Fitting a Small Helical Binder to a Bacterial FMN Reductase

The target was a bacterial FMN reductase, an enzyme that uses a nicotinamide cofactor to reduce flavin mononucleotide; the chain used here may be one domain of it. The binder was a minibinder of 63 residues. Every structure and every binding result described below was computed by a model, and none was measured.

Target sequence: MKIIGLSGSIAGNKTRIAVNYTLKKIKELSPEMEVELVDLADYNMEFSDGRDYRDYTGDTKKLIEKLIQADAYVIGTPTYQSSIPGVLKNVFDLLPVDSFKDKVISIISTAGSEKHYLSAEYQLKPILYYMKAIVVPKYVFLEDKHYRAGEIVADEISFRLERLAQDTLDSIDSYKILLQRKEDSYDF

Starting binder sequence: GEREFKTLDEIVDFLIDELGIDDPQDQYYIYLEAVERSGYSMLTNKESGISEDTVREVAEEFR

The predicted pose of the binder on its target:
Amino acid sequence: MKIIGLSGSIAGNKTRIAVNYTLKKIKELSPEMEVELVDLADYNMEFSDGRDYRDYTGDTKKLIEKLIQADAYVIGTPTYQSSIPGVLKNVFDLLPVDSFKDKVISIISTAGSEKHYLSAEYQLKPILYYMKAIVVPKYVFLEDKHYRAGEIVADEISFRLERLAQDTLDSIDSYKILLQRKEDSYDF
Amino acid sequence: GEREFKTLDEIVDFLIDELGIDDPQDQYYIYLEAVERSGYSMLTNKESGISEDTVREVAEEFR
């Protein structure tokens, strides 16, 4: 079972920090889980032109191949112009539409101020629902004030990220039961 | 009814057998909303359950 934490920012490190913190808590709660941080800032991505991802080369193909292999995701997104960054939207444009089908996704949202706390609800979740993901309903929202010197320093935020890690694992376990019941109903 | 469900399997049996809801994604979201409204988790609170009326109400809203 592999969980990828996807950091959807290429500027700064706040989104990456929150995603990585959550992955570490997932690993602590479930030591058998394979976790990997994937940071978009480490990739030189091409814009989607509607072709199949296999027709690309380099970082574009490598990133999409890596993402497809995961069984679940923690997606972190900053807020750019009241929405997700174009670079993150581009990753979704490159993925096959059913790449997230029946896979659990939890969300971390970062912004400069609390005014954007609903951005993930209205701008990210609809994309994930369209791609048939199993979205963990409660996400964690972080602001600049929750960090100091590259670290999360607000205890209430750390607690919420730890809860998100547990919610991610609980959703994986619960949804597996539902899928198994459906497969069993086919008399396989 | 006044029936209470104490396990995920009981709720899913009800959704399938009595309401005809057999899609796993619909079942997942109905289950989570019913748990939230009841203030309980089937994973952590085994002494109480979720009422049939709550599950039925949530399922109707998802339909």

The site on the target combined helix surface with nearby loops. One helical stretch ran from S171 to K182 and offered a greasy patch, I177 and L178, beside Y175, with the positive charges of R181 and K182 at its end. Earlier helical residues, R163, Q166, D167 and D170, made a polar, charged area. The loops added K101 and D102, then K132 through K138, where I134, V135 and P137 lay among lysines. Each step below changed two binder residues at once and was compared with the running best, which at first was the starting design.

The first step combined I16M in the binder's helix 1 with Y29F in its helix 2. The pair was predicted to bind worse, so the starting design stayed the running best. M16 kept only the slight contact with target R181 that I16 had. Y29 had rested against target Y129 and hydrogen-bonded to the backbone of A133 and V135, whereas F29 held no steady contact. Losing the polar hydroxyl, which phenylalanine lacks, probably contributed.

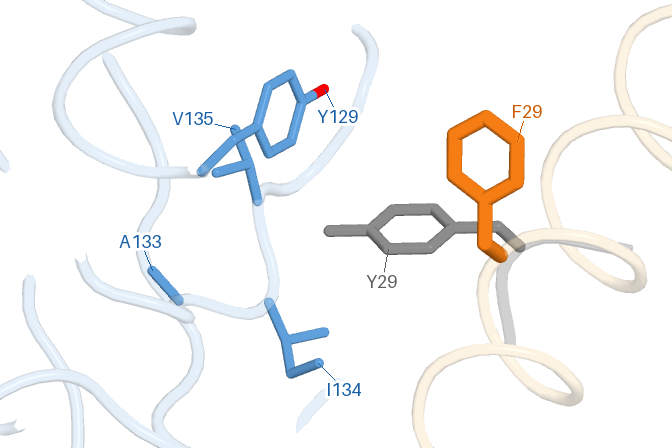
Y29F, with the old side chain in gray, the new one in orange and the target's Y129, A133, I134 and V135 in blue. The close-ups each come from a single predicted structure, whose polar contacts are dashed; the text counts only contacts that most of the models share.

Next came L8A in helix 1 together with E36A in helix 2. Predicted affinity was lower, and the pair was dropped. L8 had sat against S174, I177 and L178 of the target, and E36 had formed a salt bridge with K138. The model gave no pose reliable enough to show what the alanines did. Alanine is small and uncharged, so a plausible reason is that it could replace neither the greasy bulk nor the negative charge.

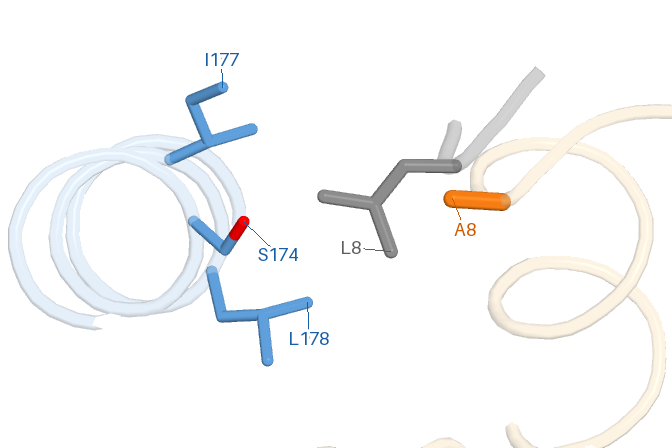
L8A beside the target's S174, I177 and L178.

The following step paired V12W in helix 1 with E36Y in helix 2. It was computed to be strongly unfavorable, and the running best did not change. V12 had touched target residues L178 and R181, while E36 had paired with K138. Again the new contacts could not be read with confidence. Tryptophan is much larger than valine and tyrosine carries no negative charge, so either change may have hurt.

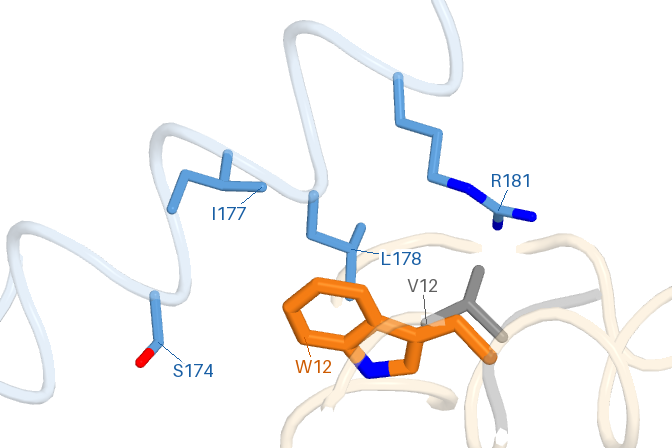
V12W beside the target's S174, I177, L178 and R181.

L32A, in helix 2, was then joined with L43R, in the loop after it. Predicted affinity rose by a large margin, and the pair became the running best. A32 still touched target P137, as L32 had, and neither L43 nor R43 held a steady contact. Elsewhere, binder Q27 gained contact with L178 and Y28 with P137. These modest gains did not account for so large an effect, nor did they show which mutation was responsible.

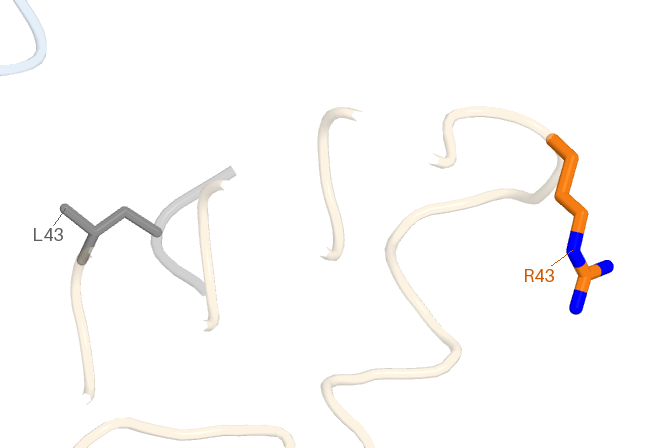
L43R, with the old binder laid onto the new pose; no target residue is close enough to be drawn.

On that background, D13M in helix 1 was combined with E36K in helix 2. The result was predicted to bind worse and was not kept. D13 had formed a salt bridge with target R181, but M13 only grazed it. E36 had formed one with K138; K36 merely lay against that lysine. Binder Y28 also lost its contact with P137. The likely reason is charge: one attraction was removed and another replaced by two like charges.

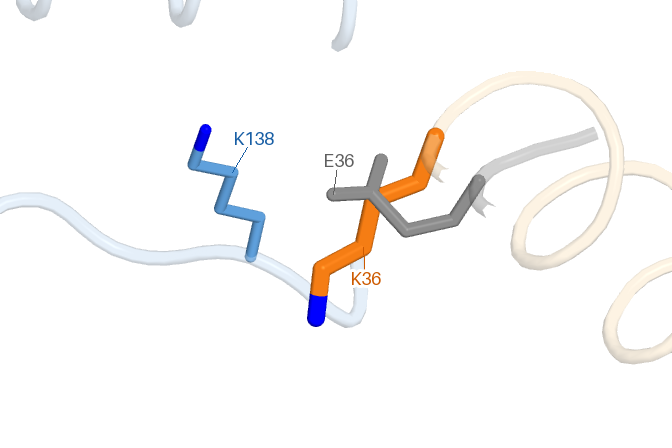
E36K beside the target's K138.

L8V in helix 1 and Q25W, near the start of helix 2, made up the next pair. Predicted affinity fell sharply, leaving the running best in place. V8 reached S174, I177 and L178 only weakly. Q25 had hydrogen-bonded to D102 and to the backbone of K132 while touching I134 and Y175; W25 kept I134 and bonded to the backbone of A133 instead. Binder Y28 gained a bond to the backbone of V135 but lost P137. Valine's smaller side chain and the loss of glutamine's polar group both fit the decline.

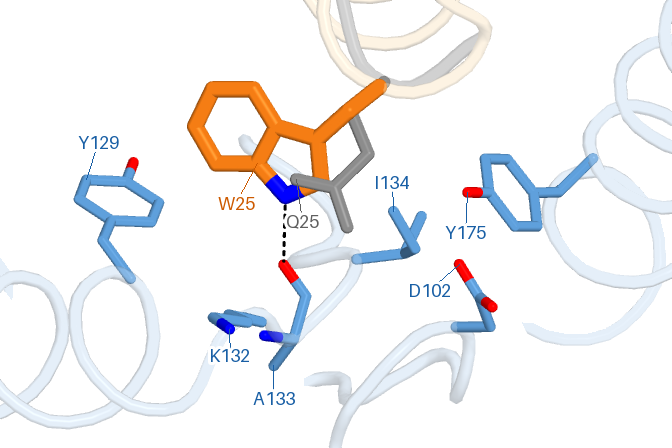
Q25W beside the target's D102, Y129, K132, A133, I134 and Y175.

Y28F in helix 2 was next combined with T44E in the loop. The pair was computed to be favorable and became the running best. F28 still touched I134, S171 and Y175 on the target, but gave up the hydrogen bond to S171 and the contact with P137. E44, like T44, had no steady contact, while binder R43 gained a hydrogen bond to Q166. Phenylalanine's nonpolar ring may suit I134 and Y175, though T44E could equally have supplied the gain.

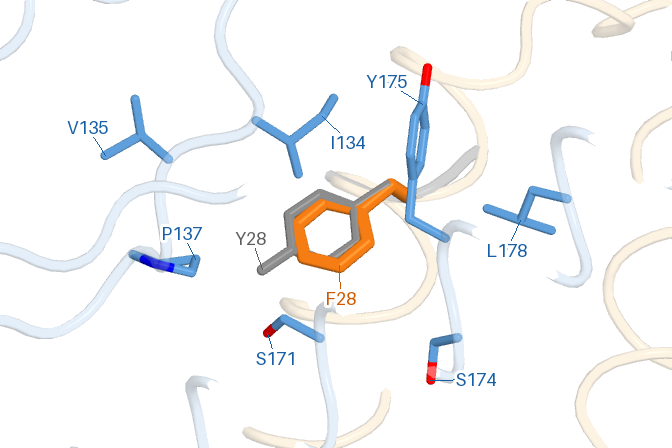
Y28F beside the target's I134, V135, P137, S171, S174, Y175 and L178.

Two neighboring loop mutations, S41T and R43S, came together in the next step. Predicted affinity was essentially unchanged, and the running best was retained. T41 gained a hydrogen bond to target R163 and firmer contact with it. R43 had bonded to Q166 and formed a salt bridge with D170; S43 kept contact with Q166 and made a hydrogen bond to D170 through its own backbone. Binder M42 also gained contact with D167. Polar contacts were both lost and gained, which may be why the result was level.

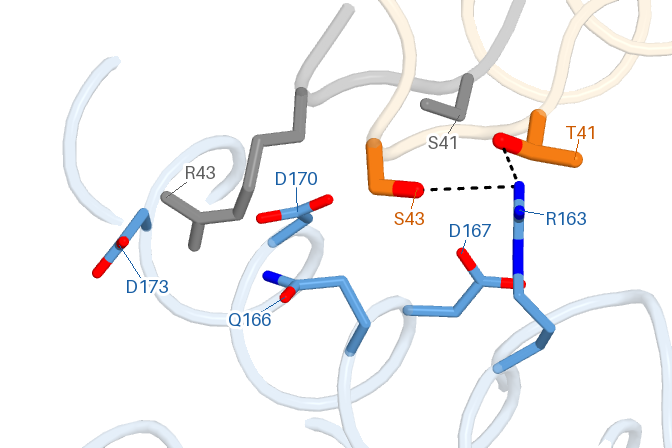
S41T and R43S beside the target's R163, Q166, D167, D170 and D173.

Then V12L in helix 1 was paired with A32L in helix 2, the latter restoring the original leucine. The design was predicted to bind far worse and was set aside. L12 touched L178 and R181 just as V12 had, and L32 met P137 more fully than A32. Elsewhere, D22 lost its salt bridge with K182, and R43 its hydrogen bond to Q166. The added bulk at one or both positions may have been poorly accommodated, but the direct contacts did not show it.

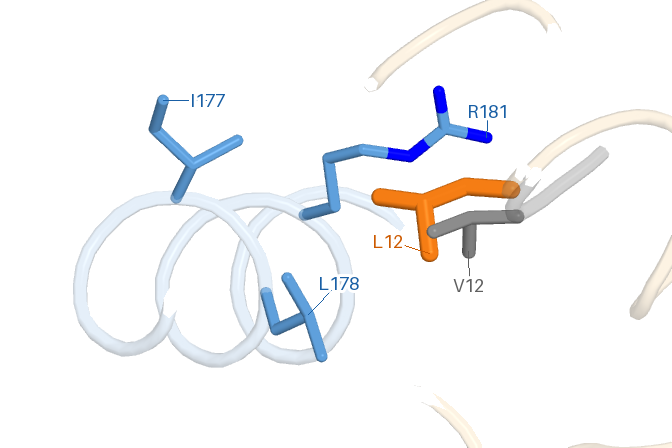
V12L beside the target's I177, L178 and R181.

R43S returned, this time with another loop mutation, N45R. The pair was computed to be neither clearly favorable nor unfavorable, so the running best stood. S43 touched Q166 and hydrogen-bonded to D167 through both side chain and backbone, in place of R43's links to Q166 and D170. R45 made no steady contact. Around them, F28 gained L178, and S41 gained contact with R163 and a hydrogen bond to D167. Against that, Q25 lost Y175, Q27 lost L178, and Y29 lost its bond to the backbone of A133. Those exchanges were consistent with a level result.

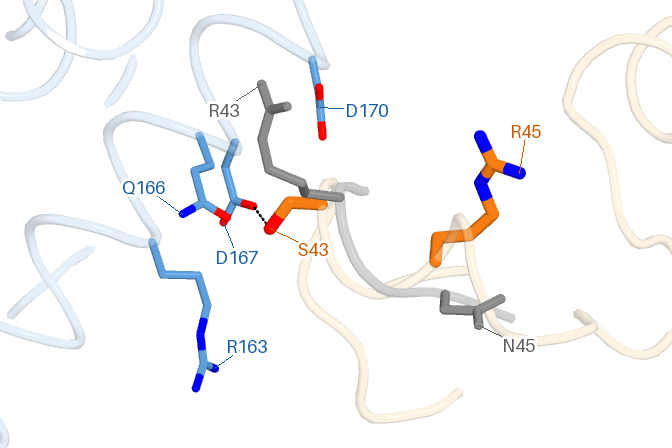
R43S and N45R beside the target's R163, Q166, D167 and D170, with the old binder laid onto the new pose.

The next pair was L8E in helix 1 and Y29I in helix 2. Predicted affinity dropped steeply, and neither mutation was carried forward. E8 gained a hydrogen bond to S174 and still touched L178, but lost I177. I29 only brushed Y129 and lacked Y29's hydrogen bonds to the backbone of A133 and V135. Binder D22 also lost its salt bridge with K182. A charge beside greasy residues and a missing hydroxyl are the probable causes, in unknown proportion.

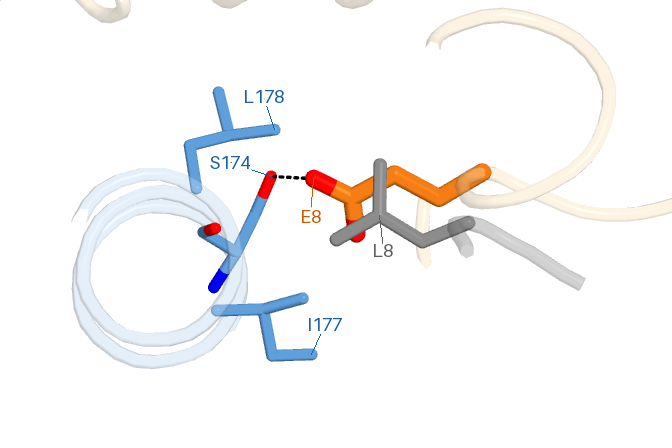
L8E beside the target's S174, I177 and L178.

Q27M in helix 2 was then joined with M42K in the loop. The pair was predicted to bind worse, so the running best was unchanged. M27 touched L178, as Q27 had. M42 had rested against target D170, but K42 found no steady partner despite its positive charge. Binder V12 also lost L178. That loss of greasy contact may have contributed, though the cause remained unclear.

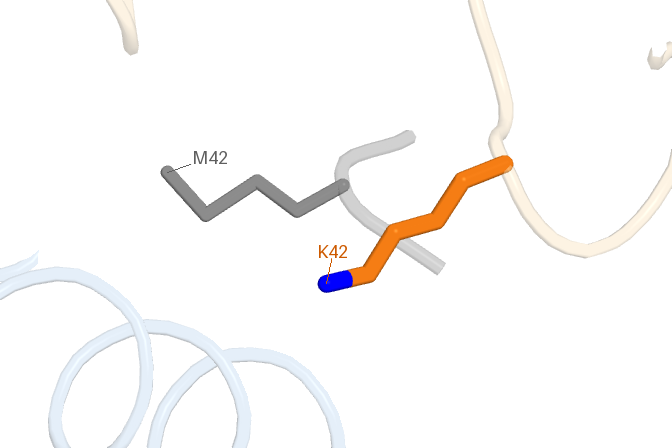
M42K, with the old binder laid onto the new pose; no target residue is close enough to be drawn.

L8K in helix 1 and F28L in helix 2 followed. Predicted affinity was much lower, and the pair was rejected. L8 had touched S174, I177 and L178, and F28 had touched I134, S171 and Y175, but no dependable pose showed the replacements. Lysine would put a charge near I177 and L178, and leucine lacks an aromatic ring; either could explain the drop.

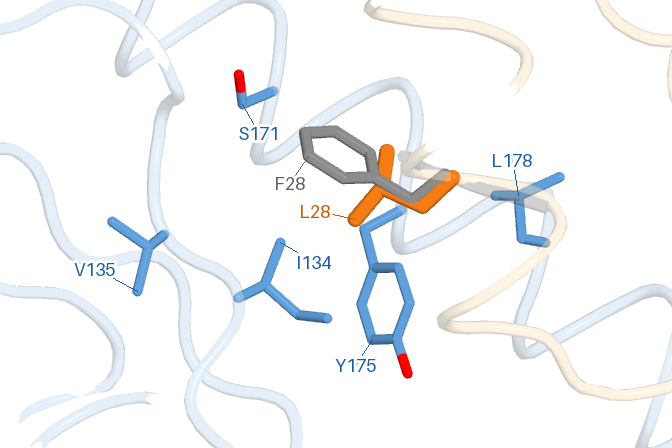
F28L beside the target's I134, V135, S171, Y175 and L178, with the variant laid onto the earlier design's pose.

D13W in helix 1 was combined with D22Q in the loop between the helices. This was computed to be highly unfavorable, and the running best remained. W13 had no steady contact where D13 had paired with R181. D22 had held K182 through a salt bridge and a backbone hydrogen bond, while Q22 hardly met it. Binder M42 also lost D170, and R43 lost its bond to Q166. Removing two negative charges opposite R181 and K182 was the likeliest reason.

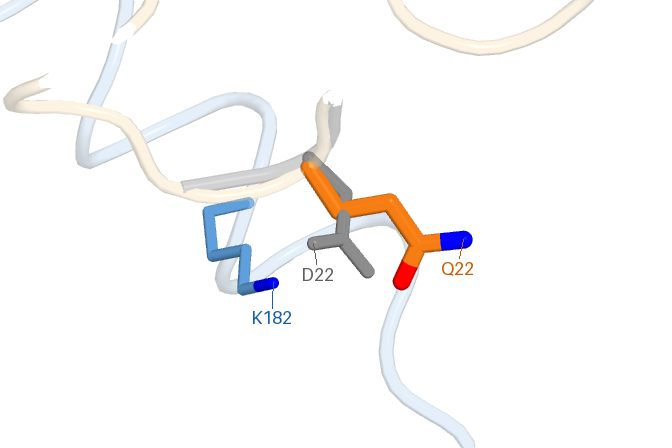
D22Q beside the target's K182.

R43S then appeared with S51P, a mutation farther along the binder's loop region. The pair was predicted to bind better and became the running best. S43 hydrogen-bonded to R163 and D167, made a backbone hydrogen bond to D167, and touched Q166, D167 and D170. S41 gained contact with R163 and a bond to D167, and M42 gained P137 but lost D170. E36 lost its salt bridge with K138. P51 touched nothing steadily. A small polar serine may suit this polar area, but R43S had been level with other partners, so S51P may have mattered in a way the contacts did not show.

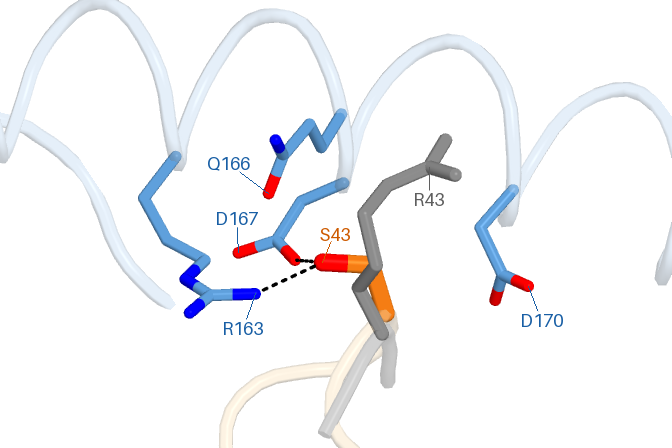
R43S beside the target's R163, Q166, D167 and D170, with the old binder laid onto the new pose.

Q27M came back in helix 2, now with N45R in the loop. Predicted affinity fell, and the pair was not kept. M27 touched L178 more firmly than Q27 had, and R45 again had no steady contact. Binder V12, however, lost L178, as it had when Q27M was first tried. One greasy contact may simply have displaced another, which would explain the lack of gain but not fully the decline.

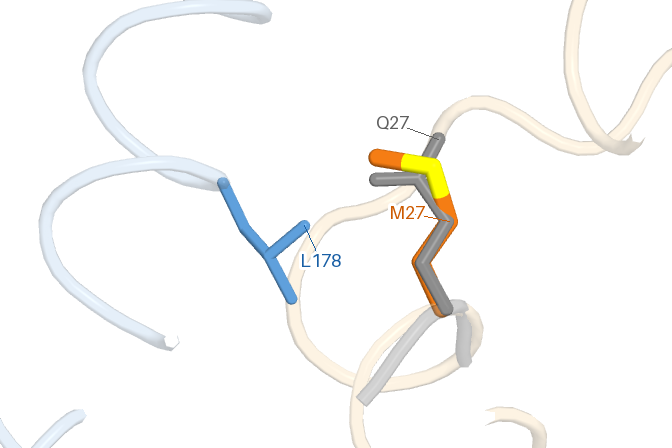
Q27M beside the target's L178.

The overall best was therefore the design carrying Y28F, L32A, L43S, T44E and S51P relative to the start. It was predicted to bind far better than the starting design, with a confidently modelled interface.

Final binder sequence: GEREFKTLDEIVDFLIDELGIDDPQDQFYIYAEAVERSGYSMSENKESGIPEDTVREVAEEFR

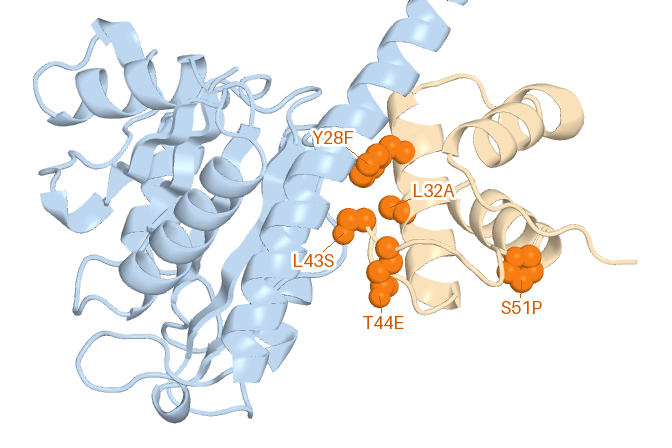
The whole final complex, with the target in pale blue, the binder in pale orange and the side chains that differ from the start as orange spheres.

For this target, the predictions favored a greasy, well-sized side chain at binder position 8, against I177 and L178: leucine outlasted alanine, valine, glutamate and lysine, though always in paired tests. Valine was favored at 12, where leucine and tryptophan came with large losses. Aspartates at 13 and 22 suited R181 and K182, and D9, never varied, also paired with R181. At 25, glutamine's polar contacts with D102 and K132 were favored over tryptophan. An aromatic residue was favored at 28, probably phenylalanine, and tyrosine at 29, whose hydroxyl could serve the loop backbone at A133 and V135. Alanine looked better than leucine at 32, near P137, although no step isolated it. Glutamate was favored at 36, but its salt bridge with K138 was not essential, since the best design lacked it. At 43, serine matched or exceeded arginine near R163, Q166 and D167. The predictions advised against charge at 8, lost acids opposite R181 and K182, and methionine at 27. The benefits of T44E and S51P remained unseparated from those of their partners.